Client: An aspartate sits in a loop of my target, a type II toxin-antitoxin system RelE/ParE family toxin from Leptospira. How does my nanobody meet it?

Target: ITRPYADLLIDGIHELRIKLSGSQIRILYFFCYKDYIILTNQFVKNTDKVPNSEINKAIKRRESFLQKYTEKILKELNL

Starting nanobody: QVQLQESGGGLVQPGGSLRLSCAASGFTIKNDTLRWYRQAPGEEREFVAFITSGGKITNYADSVKGRFTISRDNGKNTLYLQMNSLKPEDTAVYFCVAEDYRGNLSWGQGTQVTVSS

Modelled complex:
């Protein structure tokens, strides 16, 4: 049984950790439009520090997402 | 109260330059991605540029690449946009935008940039 762990990193990027079979699955995510949590990328690493390359990937994905999806569009998709 | 105040807009000839500033108060920008957007009359707001907290990652809309440079000074709590080689198509109200850690957006009031001969 795995106990998840969540933390704020930087630039509004958060990390969720899930421990499975001796490995940590690490998921980066961000909040938007107060009601949404958007998952950007996952990876498996044995170190505590999230690699800067993964944070930068999450930031770029967030910015692309926000440029494409307004709050109105997201609400219409959740009808 | 979180506030963003843009300045530096004005009237300029095609080919000219302007430098926009956005002073933040009520919060520190040092950990946040910051953005410029613009809105031309009758159009939707359009992404212009973003810059990460450390300044290492920047990106630009295709229409402004090579002419505009986004920068930040965390010590002065200020965001900048250097606009060179301005074109009539750049005419718009320019907004700085900050995002808190929960994804709530704060918009400045905007500063008018007009490029006209």
């Amino acid at each position: 049984i795995t106990r998840p762990y969540a933390d704020l990193l930087i630039d509004g990027i958060h990390e969720l950790r899930i421990k499975l079979s001796g490995s940590q699955i690490r998921i980066l995510y961000f909040f938007c439009y107060k009601d949404y949590i958007i998952l950007t990328n996952q990876f498996v690493k044995n170190t505590d520090k999230v690699p800067n390359s993964e944070i930068n990937k999450a930031i770029k994905r967030r910015e692309s997402f926000l440029q494409k999806y307004t709050e109105k569009i997201l609400k219409e998709l959740n009808l | 109260q979180v506030q963003l105040q843009e300045s530096g807009g004005g009237l300029v000839q095609p080919g000219g330059s302007l430098r926009l500033s956005c002073a933040a108060s009520g919060f520190t920008i040092k950990n946040d991605t910051l953005r410029w957007y613009r809105q031309a009359p009758g159009e939707e707001r359009e992404f212009v540029a973003f810059i990460t907290s450390g300044g290492k990652i920047t990106n630009y809309a295709d229409s402004v690449k090579g002419r505009f440079t986004i920068s930040r000074d965390n010590g002065k709590n200020t965001l900048y946009l250097q606009m060179n080689s301005l074109k009539p198509e750049d005419t718009a109200v320019y907004f700085c935008v900050a995002e808190d850690y929960r994804g709530n957006l704060s918009w400045g009031q905007g500063t008018q940039v007009t490029v006209s001969s």

Consultant: That is Asp11, numbering each chain sequentially. It hydrogen-bonds with the nanobody's Asn31, Thr33 and Ser53, while other binder residues reach the target's strands and a helix. Every structure and effect here is a computed prediction, unconfirmed by experiment.

Client: What about Thr52Val and Ile57Leu in CDR2, with Arg102Lys in CDR3?

Consultant: Thr52 rests on the target helix at Ile59, and Ile57 at Asn56 and Lys60, while Arg102 grazes target Phe31 and Lys34. The variant is predicted to be neutral, so the start remains the running best. Valine and leucine keep the same partners and lysine still skims Phe31, which probably explains the tie.

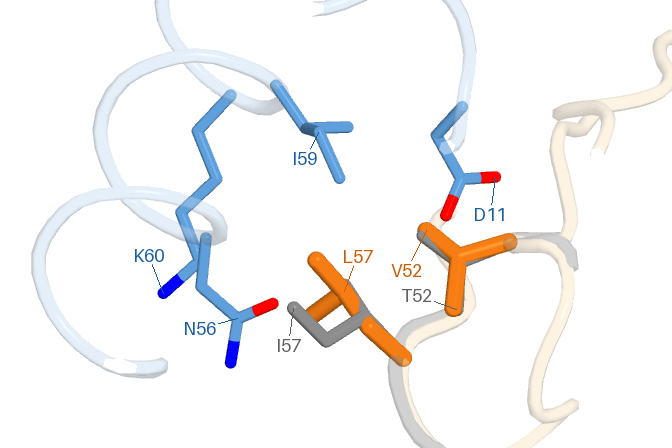
Ile57Leu and Thr52Val near target Asn56, Ile59 and Lys60, with old side chains gray, new ones orange and target residues blue. Dashes in these pictures mark polar contacts in a single prediction; the text goes by what most predictions agree on, which may be fewer bonds.

Client: And Asp32Asn in CDR1, with Thr52Ser and Arg102Thr?

Consultant: Asp32 brushes target Asp11, Thr52 lies against Ile59, and Arg102 just reaches Phe31 and Lys34. This combination is predicted to be strongly deleterious and is dropped. No reliable binding arrangement emerges, so contacts cannot reveal the cause.

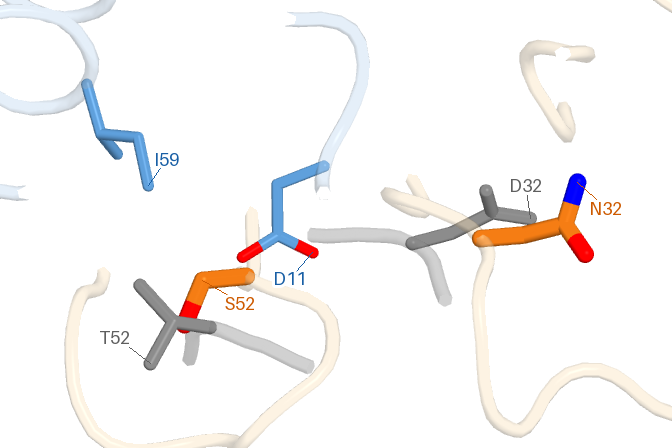
Thr52Ser and Asp32Asn beside target Asp11 and Ile59.

Client: How do Asp32Thr, Tyr101Ala and Arg102Tyr fare?

Consultant: Tyr101 in CDR3 leans on target Leu8 and hydrogen-bonds through its backbone to His14, whereas Asp32 and Arg102 make only glancing contacts. The set is predicted to be beneficial and becomes the running best. Ala101 preserves those Leu8 and His14 contacts, Thr32 stays marginal, and Tyr102 settles against target His14 and Phe31. A ring plausibly suits these aromatic strand residues, though no mutation can be credited alone.

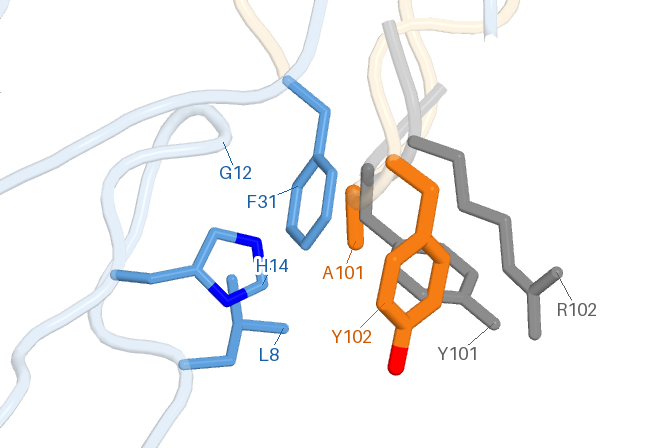
Tyr101Ala and Arg102Tyr with target Leu8, His14 and Phe31.

Client: What happens with Thr32Ser, Arg35Gln and Ser53Gly?

Consultant: Thr32 grazes target Asp11, which Ser53 bonds through backbone and side chain. Arg35 in CDR1 forms a salt bridge with target Glu63, near the similarly positive Arg62. The result is predicted to be strongly deleterious, and the running best stands. The nanobody cannot be placed confidently, perhaps because the bridging charge and Ser53's hydroxyl vanish together.

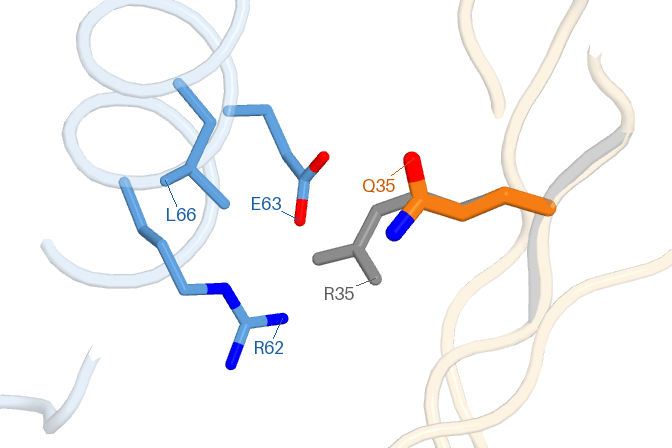
Arg35Gln, laid onto the earlier pose, near target Arg62 and Glu63.

Client: And Thr52Ala alone?

Consultant: Thr52 sits against target Ile59. Trimming it is predicted to be beneficial, and Ala52 joins the running best. Alanine still touches Ile59, and binder Asn31 gains contact with target Ile10. A smaller side chain may let the neighboring loops seat more closely.

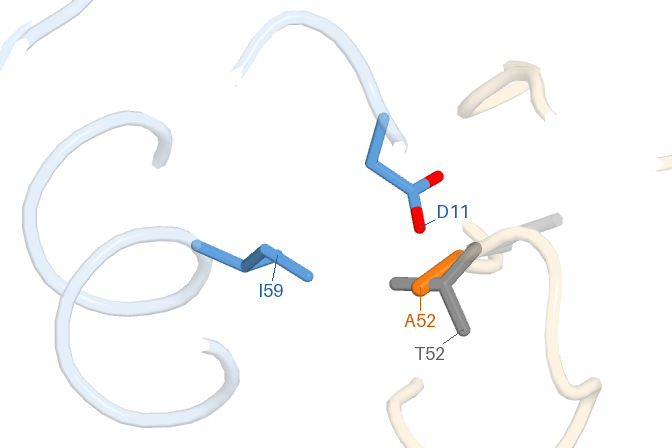
Thr52Ala beside target Asp11 and Ile59.

Client: What of Phe50Lys, Ser53Glu and Tyr102Ile?

Consultant: Phe50 in CDR2 lies on target Glu63, Ser53 bonds to Asp11, and Tyr102 covers His14 and Phe31. Replacing them is predicted to be severely deleterious, so nothing is kept. There is no dependable pose to inspect, although glutamate beside Asp11 could cause repulsion.

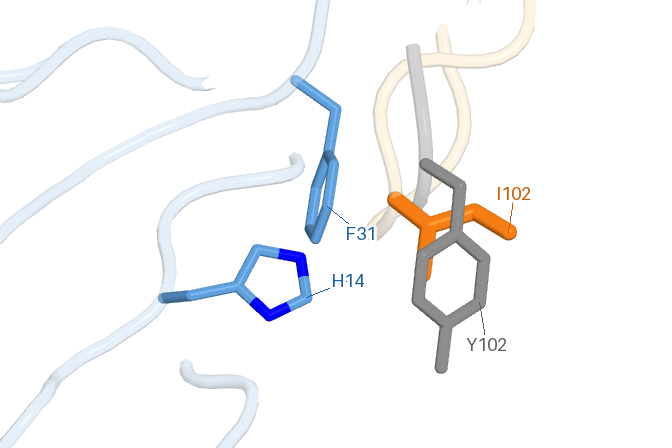
Tyr102Ile, overlaid on the earlier pose, with target His14 and Phe31.

Client: How about Thr33Ser, Phe50Leu and Ile57Leu?

Consultant: Thr33 in CDR1 hydrogen-bonds to target Asp11 and Arg62. Along the target helix, Phe50 meets Glu63, and Ile57 meets Asn56 and Lys60. The variant is predicted to be strongly deleterious and is discarded. Ser33 and Leu50 retain their partners, and Leu57 trades Asn56 for Ile59. However, binder Ala52 leaves Ile59, and binder Glu99 loses its salt bridge to Arg62. Together, these conservative swaps may disturb the fit.

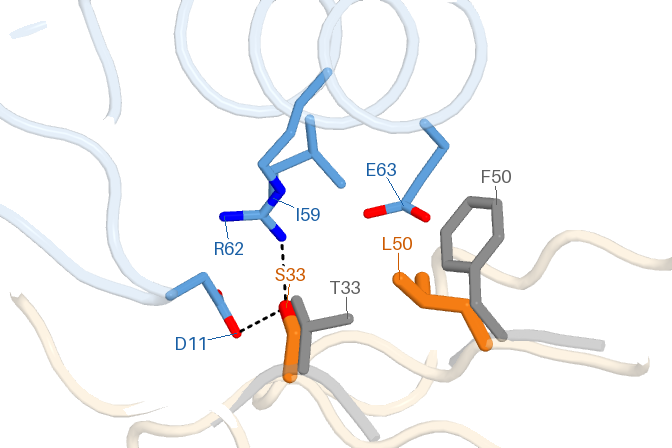
Thr33Ser and Phe50Leu among target Asp11, Arg62 and Glu63.

Client: What do Ser53Pro, Ile57Phe and Glu99Met do?

Consultant: Ser53 bonds to target Asp11, Ile57 touches Asn56 and Lys60, and Glu99 in CDR3 pairs with Arg62 near the negative Glu63. The net effect is predicted to be neutral, leaving the running best unchanged. Pro53 rests against Asp11 without hydrogen bonds, Phe57 against Ile59 and Lys60, and Met99 against target Leu66, while binder Tyr102 loses His14. New packing may offset the lost polar contacts.

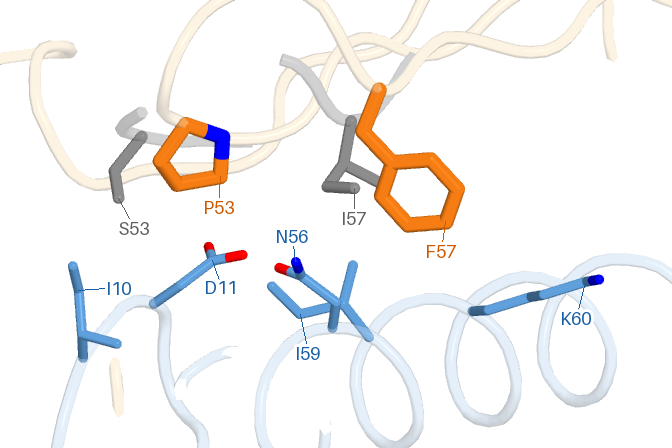
Ile57Phe and Ser53Pro with target Asp11, Ile59 and Lys60.

Client: And Glu99Tyr by itself?

Consultant: Glu99 has that salt bridge to target Arg62, close to Glu63. The mutation is predicted to be deleterious and is set aside. Tyrosine hydrogen-bonds to the target backbone at Phe31 and Tyr33 and contacts Cys32, Tyr33 and Leu66. Binder Gly103 also gains a backbone bond to target Lys34, but Ala52 loses Ile59. In this setting, the gains may not repay the lost bridge and packing.

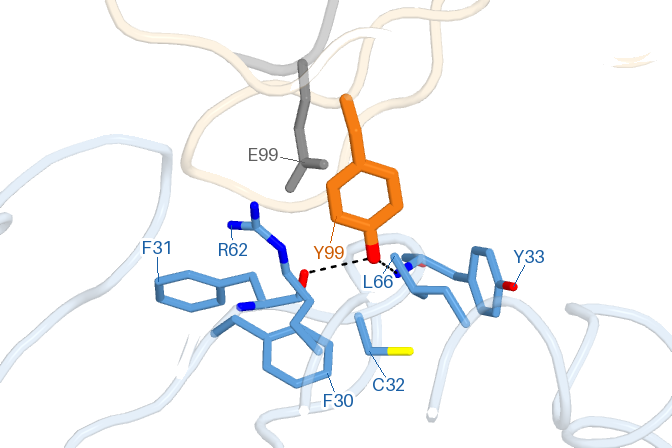
Glu99Tyr among target Phe31, Cys32, Tyr33, Arg62 and Leu66.

Client: What about Asn31Met, Thr32Tyr and Gly103Tyr?

Consultant: Asn31 in CDR1 touches target Ile10 and shares a backbone bond with Asp11. Thr32 skims Asp11, and Gly103 in CDR3 skims target Phe31. These mutations are predicted to be deleterious and are not retained. Met31 and Tyr32 keep the old contacts, while Tyr103 spreads over target Phe31, Cys32, Tyr33 and Leu66. The contacts do not explain the decline.

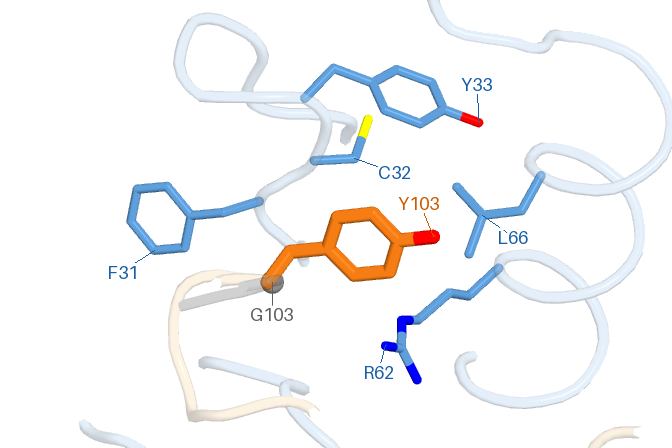
Gly103Tyr with target Phe31, Cys32, Tyr33 and Leu66.

Client: How does Ala52Ser compare?

Consultant: Ala52 nestles against target Ile59. Serine is predicted to be deleterious, so alanine stays. Ser52 only brushes Asp11, and although binder Phe50 picks up Ile59, Asn31 loses Ile10, and Asn31 and Thr33 lose their backbone bonds to Asp11. With valine showing no advantage earlier, this spot seems to prefer something both small and nonpolar.

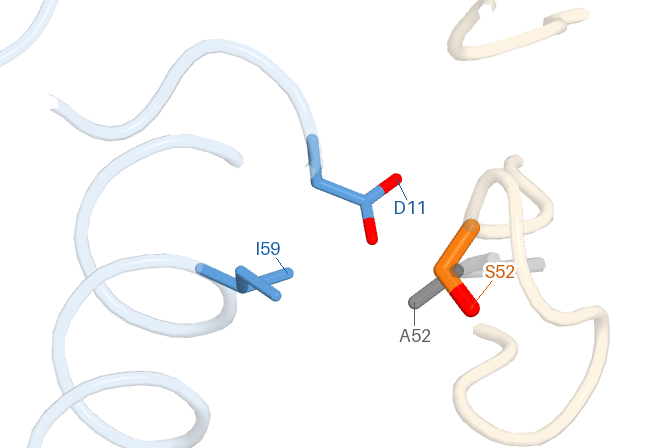
Ala52Ser near target Asp11 and Ile59.

Client: And Ser53Gly on its own?

Consultant: Ser53 holds target Asp11 through its backbone and hydroxyl. Glycine is predicted to be strongly deleterious, and serine remains. The backbone bond survives, but the side-chain bond goes, as does binder Glu99's bridge to Arg62. Since proline is tolerated in an earlier combination, the trouble may be that glycine offers neither bonding nor packing from a side chain, and loosens the loop.

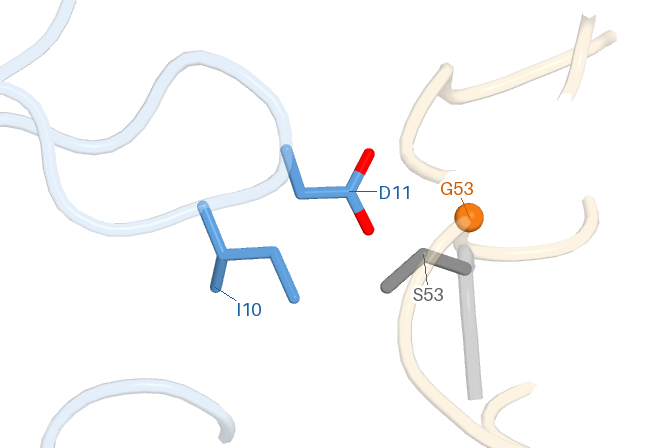
Ser53Gly beside target Ile10 and Asp11.

Client: What comes of Ser53Asn, Ile57Lys and Tyr102Ser?

Consultant: Their target partners are Asp11 for Ser53, Asn56 and Lys60 for Ile57, and His14 and Phe31 for Tyr102. The variant is predicted to be deleterious and goes no further. The nanobody sits differently: Lys57 forms a salt bridge with target Glu63, Asn53 has no stable partner, and Ser102 grazes target Lys72. The new bridge apparently cannot replace the original contacts.

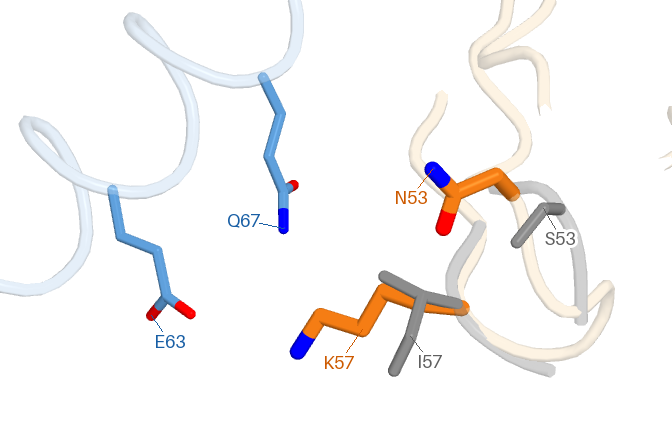
Ile57Lys and Ser53Asn with target Glu63 and Gln67, the old binder laid onto the new pose.

Client: What about Thr32Asn, Thr33Asn and Tyr102Arg?

Consultant: Thr32 scarcely reaches target Asp11, Thr33 links Asp11 and Arg62, and Tyr102 lies on His14 and Phe31. Together the mutations are predicted to be severely deleterious, and none is adopted. No trustworthy pose results. Disturbing Thr33 or removing the ring could each contribute.

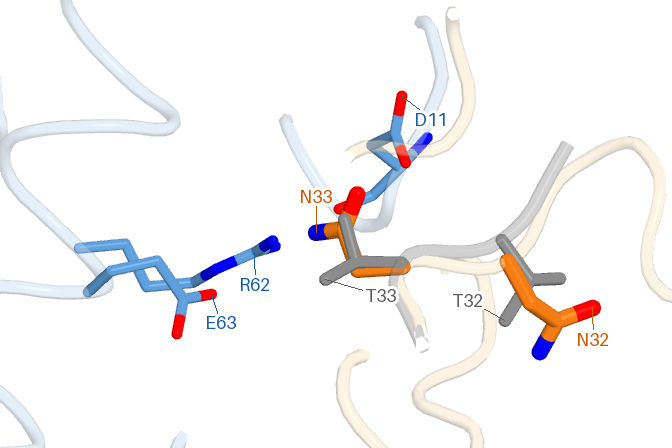
Thr33Asn and Thr32Asn, placed on the earlier pose, near target Asp11 and Arg62.

Client: And just Thr33Asp?

Consultant: Thr33's hydroxyl bonds with target Asp11 and Arg62. Aspartate is predicted to be strongly deleterious, so threonine is kept. The complex has no convincing arrangement. A negative charge beside Asp11 probably costs more than any attraction to Arg62 returns.

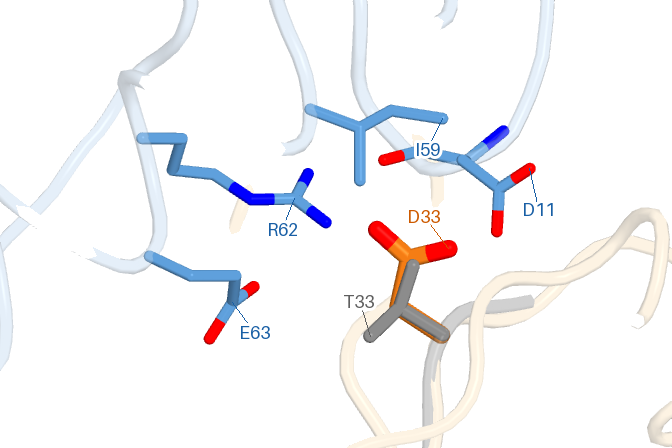
Thr33Asp, superimposed on the earlier pose, with target Asp11, Arg62 and Glu63.

Client: How do Ile29Phe, Arg35Lys and Glu99Tyr fare?

Consultant: Ile29 in CDR1 has no lasting target contact. Arg35 pairs with target Glu63 and Glu99 with target Arg62, each also near a like charge. The combination is predicted to be beneficial and becomes the running best. Phe29 finds no steady partner, Lys35 keeps the Glu63 bridge without crowding Arg62, and Tyr99 lies against Arg62 while bonding to target Phe31's backbone. Since Glu99Tyr alone is predicted to be deleterious, context matters. Lysine may ease repulsion left when Glu99's charge goes, but no variant isolates that.

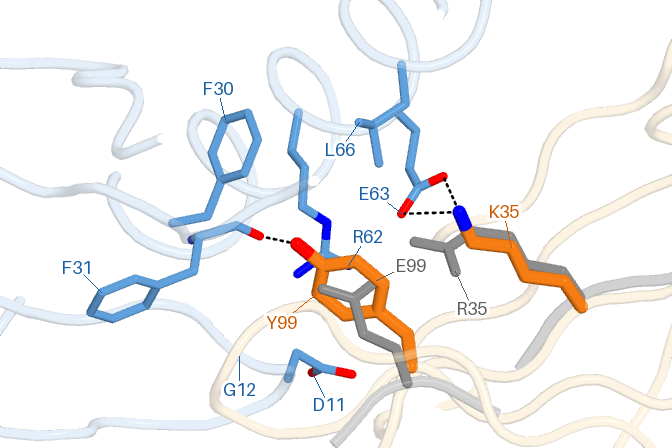
Glu99Tyr and Arg35Lys with target Phe31, Arg62 and Glu63.

Client: Which design is best overall?

Consultant: That one, carrying Ile29Phe, Asp32Thr, Arg35Lys, Thr52Ala, Glu99Tyr, Tyr101Ala and Arg102Tyr. Together these are predicted to be strongly beneficial relative to the start, with moderate confidence in the modelled interface.

Its sequence: QVQLQESGGGLVQPGGSLRLSCAASGFTFKNTTLKWYRQAPGEEREFVAFIASGGKITNYADSVKGRFTISRDNGKNTLYLQMNSLKPEDTAVYFCVAYDAYGNLSWGQGTQVTVSS

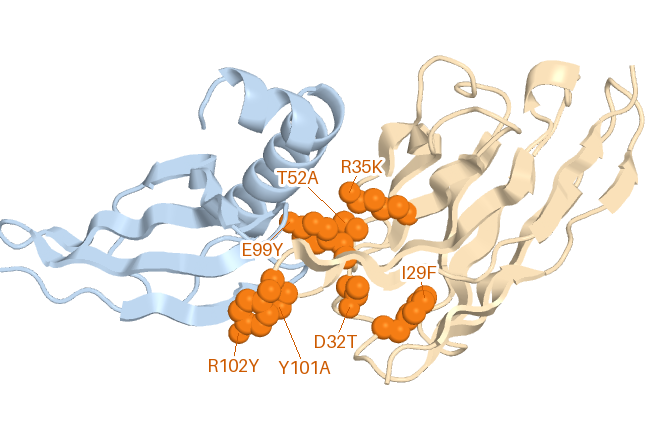
The whole final complex, with the target pale blue, the binder pale orange and side chains that differ from the start as orange spheres.

Client: So what does this target want from a binder?

Consultant: The predictions favor surrounding target Asp11 with uncharged hydrogen-bonding partners: the binder's Asn31 backbone, Thr33 and Ser53. Along the target helix, they favor small, nonpolar Ala52 against Ile59, Lys35 paired with Glu63, and hydrophobic packing from Phe50, Ile57 and framework Phe47, which meets Gln67. At the target strands, Ala101 suffices at Leu8, and aromatic Tyr102 appears to suit His14 and Phe31. Binder Tyr99 is favored only alongside Lys35 and Phe29.

On the binder, the predictions argue against aspartate at 33, serine at 52 and glycine at 53, and against adding bulky rings merely because they touch more of the target.